Q: The target is a Cro/CI family transcriptional regulator from an unclassified Schmittlotzvirus.

Target sequence: MKRKSTTTIDVMIGNNIRAVRKLRGMSQEKLAEGIGKTFQQVQKYEKATNRVSCSTMLVMCRVLNCEPADIIGHPDGESVDVAESFLTREAELRDRMQRAIKVLQDG

Starting binder: SDARAARRARLLRRAKRALRSLKRQKRKLRRLYRDSADDPEDRAIIRYLIDEINEHIRIVRRLIRLLEDAAADDDDDD

A model of the two together, with the target as the first chain:
């Protein structure tokens, strides 16, 4: 079912899906398999030529191991930058890793 | 635009620093693994941490590639 749905928000969502998928090292085919869609449907989601249903979005976040906010942003209009979001979370993980290393060193 | 390119460059520098830090942590974990030969509980924990840090390294490398690809797209507008 093709609905013309090219809005600024739809384009942002598609770009974010693509970015998160690429960060996970996942092909469009693998993502499609995980969410029960075709490869072509994933391409259309990423290009914003098809809208993503809420239920598909939830499955997609599970497959991509991400939060819905990584894809759709926040309702207060604050933009989502996938790269910055991942770097912030990665810094938190590095800090936890350093604490674990310290415990192991101390014995 | 110029603001977008500057933000991307800053994020790329952050990502490269993160990668160097992760590699240092991995080296420390490898040393701890070698030194824990007589402690199977510690070895299991350290192996788990090494697997986690390898996944973080992979993600950061992909992020660097994504940021570098985006910079190339910006340069074609002149």
């Amino acid at each position: 079912m093709k609905r013309k749905s090219t809005t600024t928000i739809d384009v942002m969502i598609g770009n974010n899906i693509r970015a998160v998928r690429k960060l996970r090292g996942m092909s469009q085919e693998k993502l499609a398999e995980g969410i029960g869609k075709t490869f072509q449907q994933v391409q259309k989601y990423e290009k914003a030529t098809n809208r993503v249903s809420c239920s598909t979005m939830l499955v997609m976040c599970r497959v991509l191991n991400c939060e819905p906010a990584d894809i759709i942003g926040h309702p207060d209009g604050e933009s989502v930058d996938v790269a910055e979001s991942f770097l912030t979370r990665e810094a938190e993980l590095r800090d936890r890793m350093q604490r674990a290393i310290k415990v192991l060193q101390d014995g | 635009s110029d603001a977008r390119a500057a933000r991307r460059a800053r994020l790329l520098r952050r990502a490269k620093r993160a990668l160097r830090s992760l590699k240092r942590q991995k080296r420390k974990l490898r040393r701890l693994y070698r030194d824990s030969a007589d402690d199977p509980e510690d070895r299991a924990i350290i192996r788990y941490l090494i697997d986690e840090i390898n996944e973080h390294i992979r993600i950061v490398r992909r992020l660097i590639r994504l940021l570098e690809d985006a910079a190339a797209d910006d340069d074609d507008d002149d």

A: All structures and binding outcomes here are computer predictions, not measurements.

Q: What do K28S, I45M and D69E do? Binder Lys28 touches target Ile101, binder Ile45 touches target Leu104, and binder Asp69 has no steady partner.

A: Predicted affinity is about unchanged, so the starting design remains the current lead. Ser28 still meets Ile101, Met45 leaves Leu104, and Glu69 grazes target Lys22. These positions seem tolerant.

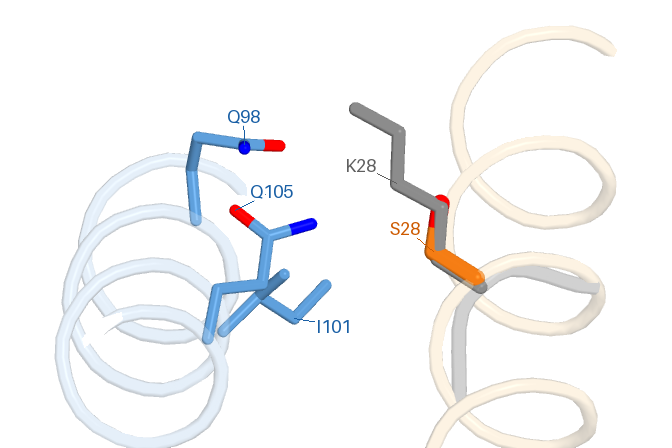
K28S near target Gln98, Ile101 and Gln105, with the old side chain gray, the new one orange and target residues blue. Here and below, any dashes link polar atoms that lie close in one sampled model; the discussion ignores those that don't recur across predictions.

Q: And R8I, D42P and I59M? Arg8 has no stable contact, Asp42 grazes target Leu104, and Ile59 skims target Leu23, Arg24 and Phe86.

A: This candidate is predicted to bind more tightly and becomes the current lead. Ile8 meets target Val80, Met59 rests against target Phe86 and Glu90, and Pro42 has no partner. Binder Arg4 and Arg14 gain salt bridges to target Glu78 and Glu84, respectively. Both nonpolar packing and charge pairing may contribute.

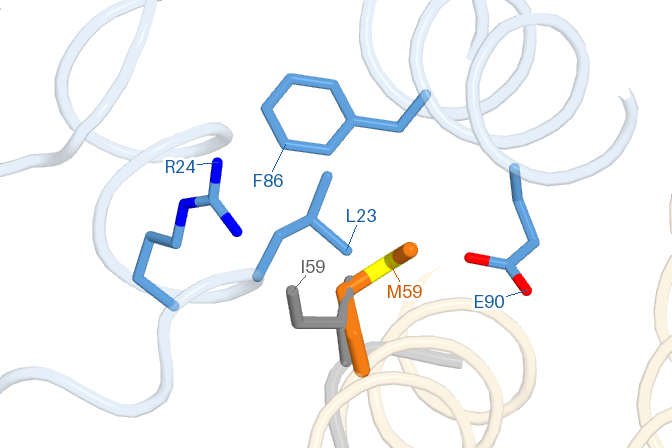
I59M with target Leu23, Arg24, Phe86 and Glu90.

Q: What about L11F, S21E and E52R? Leu11 lies against target Glu84, while Ser21 brushes target Arg94 and Glu52 brushes target Met97.

A: Predicted binding is weaker, so they are dropped. Phe11 adds target Ala83 and Leu87, Glu21 pairs with Arg94, and Arg52 stays marginal. However, binder Arg7 loses its salt bridge to Glu84, perhaps because the ring crowds it.

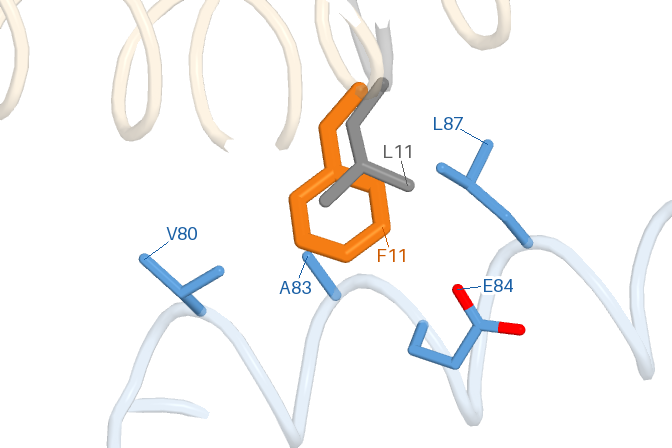
L11F with target Val80, Ala83, Glu84 and Leu87.

Q: How do L32R and E52L fare? Leu32 contacts target Leu104 and Gln105, and Glu52 grazes target Met97.

A: They are expected to reduce affinity and are not kept. Leu52 meets Met97, but Arg32 retains only Gln105, and nearby packing against target Met97, Ile101 and Leu104 thins. A charge may suit this greasy patch poorly.

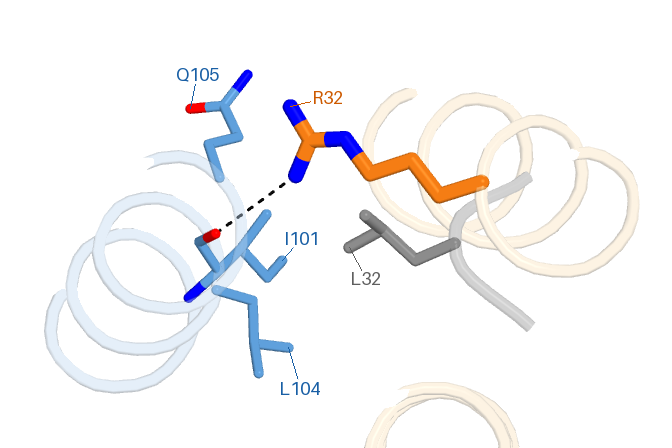
L32R with target Ile101, Leu104 and Gln105.

Q: What of S21E with A70F? Ser21 only just reaches target Arg94, as Ala70 does target Val80.

A: Predicted affinity is higher, making this the current lead. Glu21 forms a salt bridge with Arg94, Phe70 covers target Ser79 and Val80, and binder Asp69 pairs with target Lys22. The ring plausibly buries surface that alanine cannot reach, though neither substitution is tested alone.

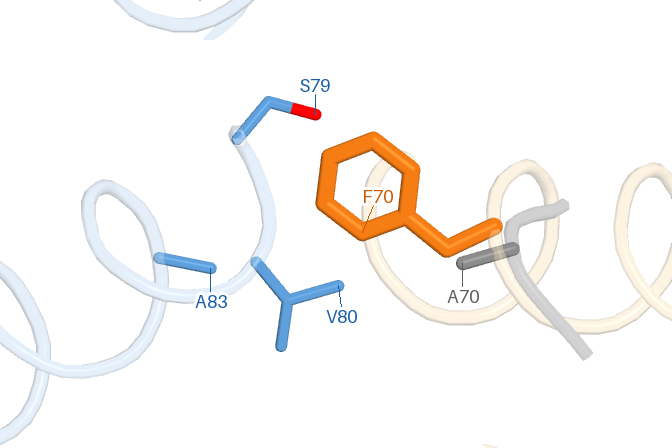
A70F with target Ser79, Val80 and Ala83.

Q: And A18I, R47Q and E52T? Ala18 skims target Leu87 and Arg94, Arg47 has no partner, and Glu52 now rests on target Met97.

A: Together they are predicted to boost binding, and all join the current lead. Ile18 nestles against target Leu87 and Ala91, possibly filling a hydrophobic gap. Thr52 keeps Met97, Gln47 stays unengaged, and binder His56 gains a hydrogen bond to target Glu90.

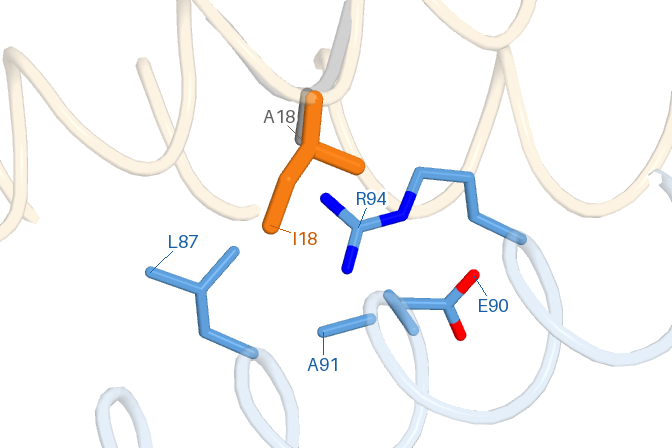
A18I with target Leu87, Glu90, Ala91 and Arg94.

Q: What happens with R31Q, V60T and F70M? Arg31 has no steady contact, Val60 meets target Glu90, and Phe70 covers target Ser79 and Val80.

A: Predicted binding is much weaker, so the current lead stands. Gln31 remains unengaged, Thr60 hardly reaches Glu90, and Met70 keeps both partners. Binder Arg7 loses target Glu78. Added polarity at position 60 or losing the ring could be responsible.

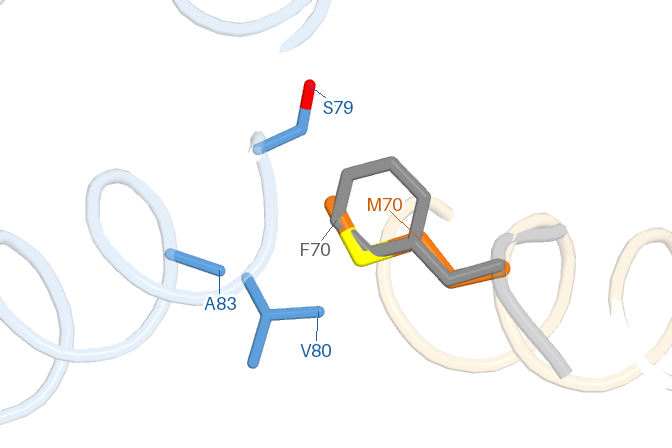
F70M with target Ser79, Val80 and Ala83.

Q: How about L22A, L32T and L63F? Leu22 touches target Arg94, Leu32 touches target Gln105, and Leu63 sits among target Leu23, Ala83, Phe86 and Leu87.

A: This candidate is predicted to bind far more weakly and is discarded. It cannot be placed reliably on the target, so contacts cannot explain the result.

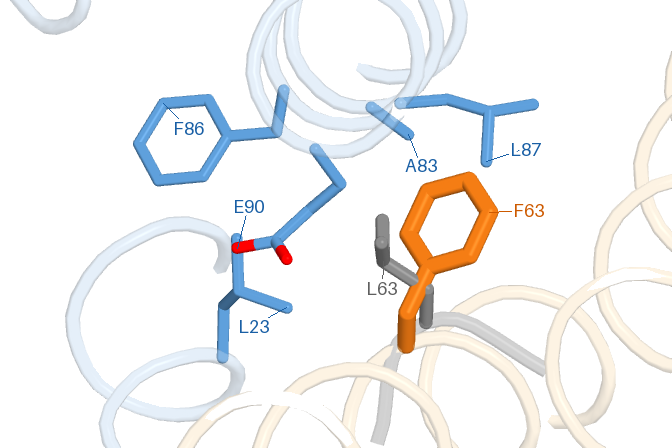
L63F with target Leu23, Ala83, Phe86, Leu87 and Glu90.

Q: And K28N, R62K and D69S? Lys28 meets target Ile101, and Asp69 now grazes target Lys22. Arg62 lies along target Leu23, Arg24 and Gly25, hydrogen bonding to Leu23's backbone.

A: Predicted affinity holds roughly level, and the current lead stays. Lys62 keeps Leu23 and Gly25 without the hydrogen bond, Asn28 only brushes Ile101, and Ser69 disengages. The lost contacts appear dispensable.

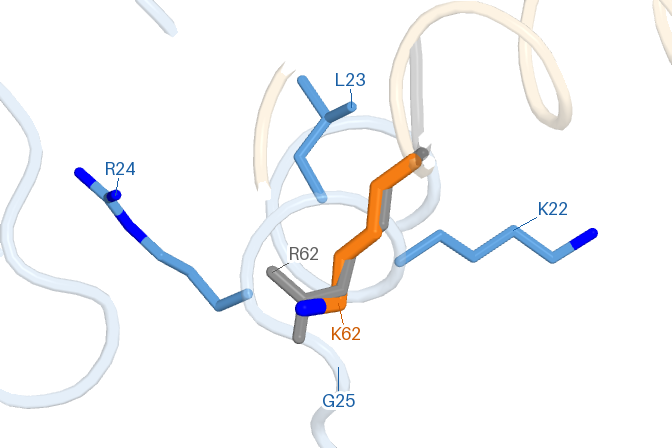
R62K with target Lys22, Leu23, Arg24 and Gly25.

Q: What do L11V, L22F and F70Y do? Leu11 contacts target Glu84, Leu22 contacts target Arg94, and Phe70 covers target Ser79 and Val80.

A: They are expected to reduce affinity sharply and are left out. Those contacts persist, and Phe22 adds target Glu90 and Leu93, but binder Arg7 loses target Glu78. The contacts give no clear explanation for so large a drop.

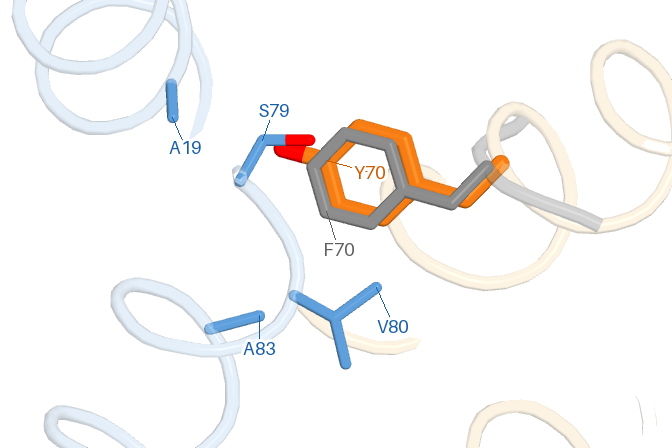
F70Y with target Ala19, Ser79, Val80 and Ala83.

Q: What about R7T, M59I and L63W? Arg7 touches target Val80 and pairs with target Glu78, Asp81 and Glu84. Met59 spans target Leu23, Arg24, Phe86 and Glu90, while Leu63 meets target Leu23, Ala83, Phe86 and Leu87.

A: Predicted affinity is far lower, so none is kept. Thr7 retains only Val80, and Ile59 only Phe86. Trp63 trades Leu23 and Leu87 for target Val82. Lost salt bridges and an oversized ring are both plausible causes.

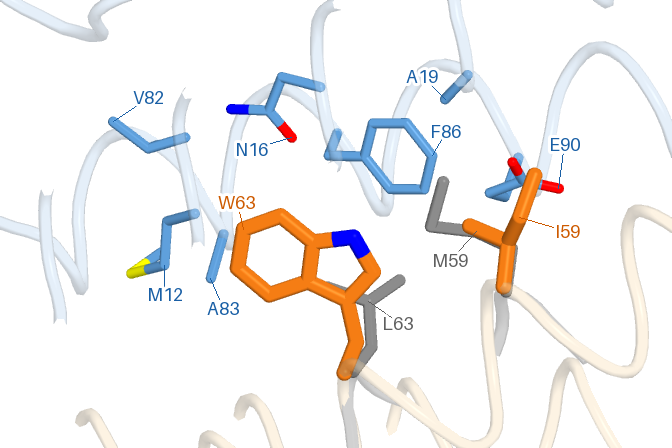
L63W and M59I, with the old binder overlaid on the new pose, near target residues including Val82, Ala83, Phe86 and Glu90.

Q: And L29W, R31N and L32E? Leu29 rests on target Ile101, Arg31 has no partner, and Leu32 meets target Gln105.

A: These are predicted to diminish binding greatly, leaving the current lead in place. Trp29 keeps Ile101, but neither Asn31 nor Glu32 engages. Binder Gln25 loses target Met97 and its hydrogen bond to target Arg94's backbone. Bulk or charge may unseat this stretch of helix.

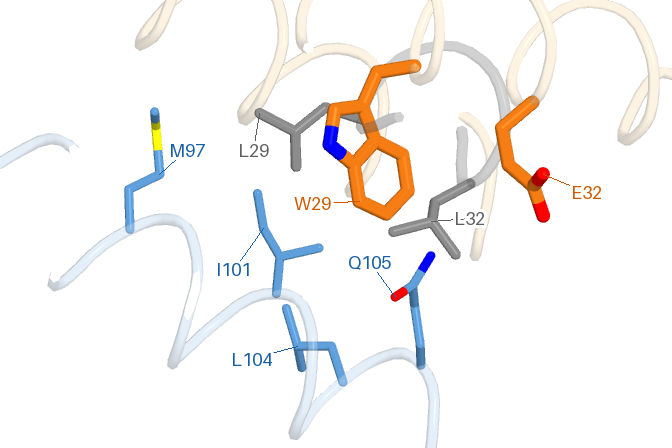
L29W and L32E with target Met97, Ile101, Leu104 and Gln105.

Q: How do R4P and F70L fare? Arg4 pairs with target Glu78, and Phe70 covers target Ser79 and Val80.

A: The candidate is predicted to bind much more weakly and is set aside. Leu70 keeps both partners, but Pro4 has none, and binder Arg7 and Ile8 lose Glu78 and Val80, respectively. Proline removes a charge and may distort the helix's start.

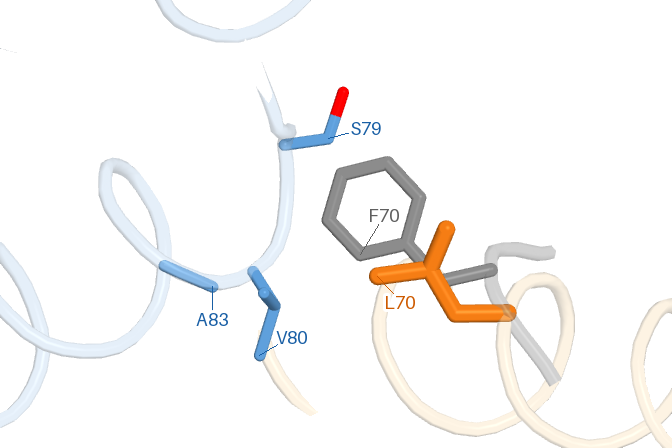
F70L with target Ser79, Val80 and Ala83.

Q: What of Q25W, H56F and R62N? Gln25 touches target Met97 and Ile101 and hydrogen bonds to target Gln98 and Arg94's backbone. His56 bonds to target Glu90 and touches target Leu93. Arg62 lines target Leu23 through Gly25.

A: Predicted binding is far weaker, and the current lead holds. Trp25 and Phe56 pack broadly but lose their hydrogen bonds, while Asn62 keeps only Leu23, including the backbone bond. Extra bulk probably cannot replace well-placed polar groups.

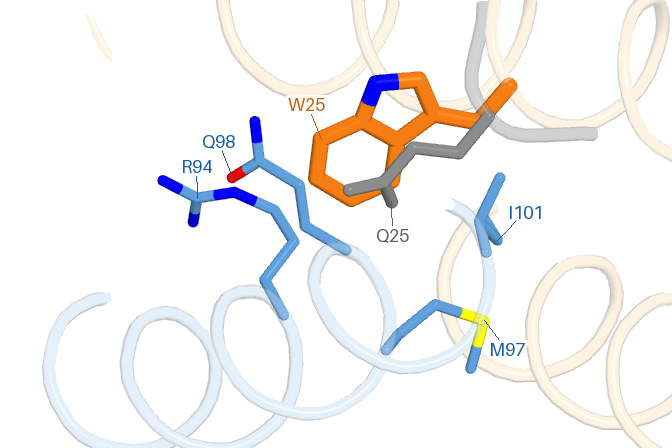
Q25W with target Arg94, Met97, Gln98 and Ile101.

Q: And R4A, K28I and L66M? Arg4 pairs with target Glu78, Lys28 meets target Ile101, and Leu66 touches target Ala19 and Leu23.

A: Predicted affinity is much lower, so these are dropped. Met66 keeps its partners, Ile28 skims target Ile101 and Gln105, and neither Ala4 nor binder Arg7 holds Glu78. Losing that charge pairing is a likely cause, as with R4P.

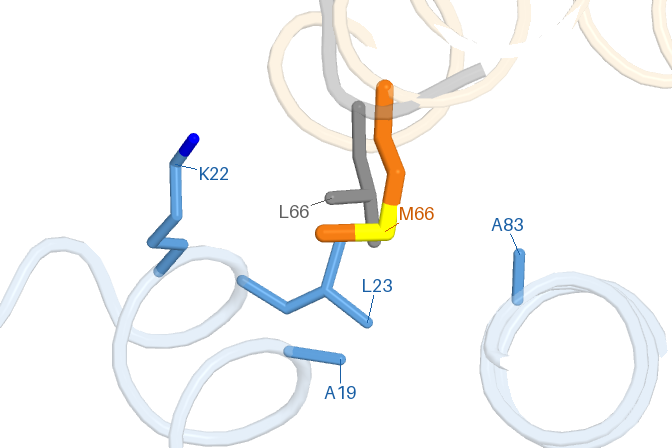
L66M with target Ala19, Lys22, Leu23 and Ala83.

Q: What happens with I18F, Q25W and V60H? Ile18 contacts target Leu87 and Ala91, Gln25 engages target Arg94, Met97, Gln98 and Ile101, and Val60 meets target Glu90.

A: They are expected to reduce affinity greatly and are not adopted. Phe18 shifts to target Glu90 and Arg94, Trp25 again lacks the hydrogen bonds, and His60 keeps Glu90. Binder Leu22 loses Arg94, which suggests crowding by the rings.

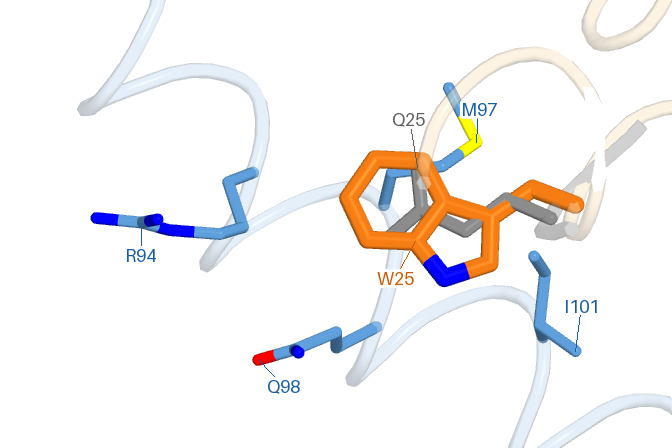
Q25W with target Arg94, Met97, Gln98 and Ile101.

Q: Which design comes out best?

A: The one carrying R8I, A18I, S21E, D42P, R47Q, E52T, I59M and A70F, which is predicted to bind far more tightly than the start.

Final binder: SDARAARIARLLRRAKRILRELKRQKRKLRRLYRDSADDPEPRAIIQYLIDTINEHIRMVRRLIRLLEDFAADDDDDD

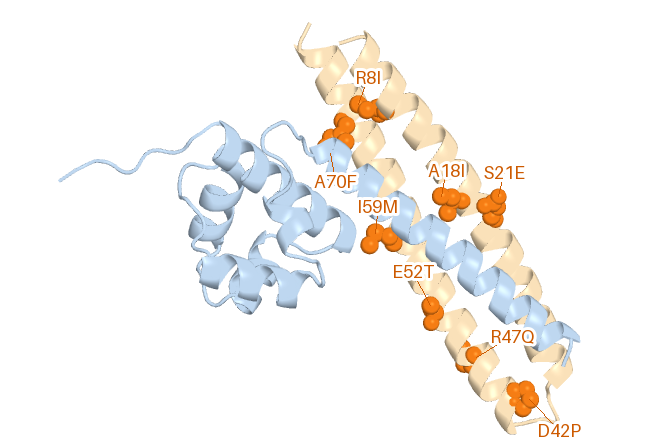
The final complex, target pale blue and binder pale orange, with side chains that differ from the start as orange spheres.

Q: What does this target want from a binder?

A: Because substitutions come in groups, individual roles are inferred. The predictions favor complementary charges: binder Arg4 and Arg7 facing the target's acidic Glu78, Asp81 and Glu84 patch, and binder Glu21 facing target Arg94. They also favor hydrogen bonding from binder Gln25 and His56.

For packing, they favor well-fitted nonpolar side chains: binder Ile8 and Phe70 around target Val80, binder Ile18 against target Leu87, binder Met59 and Leu63 against target Leu23 and Phe86, and leucines at binder positions 22, 29 and 32. Binder positions 28, 45, 62 and 69 tolerate some variation.

The predictions disfavor removing the binder's Arg4 or Arg7, replacing its Phe70, making position 32 polar, or putting aromatic rings at 11, 18, 22, 25, 29 or 63, even when a ring touches more of the target.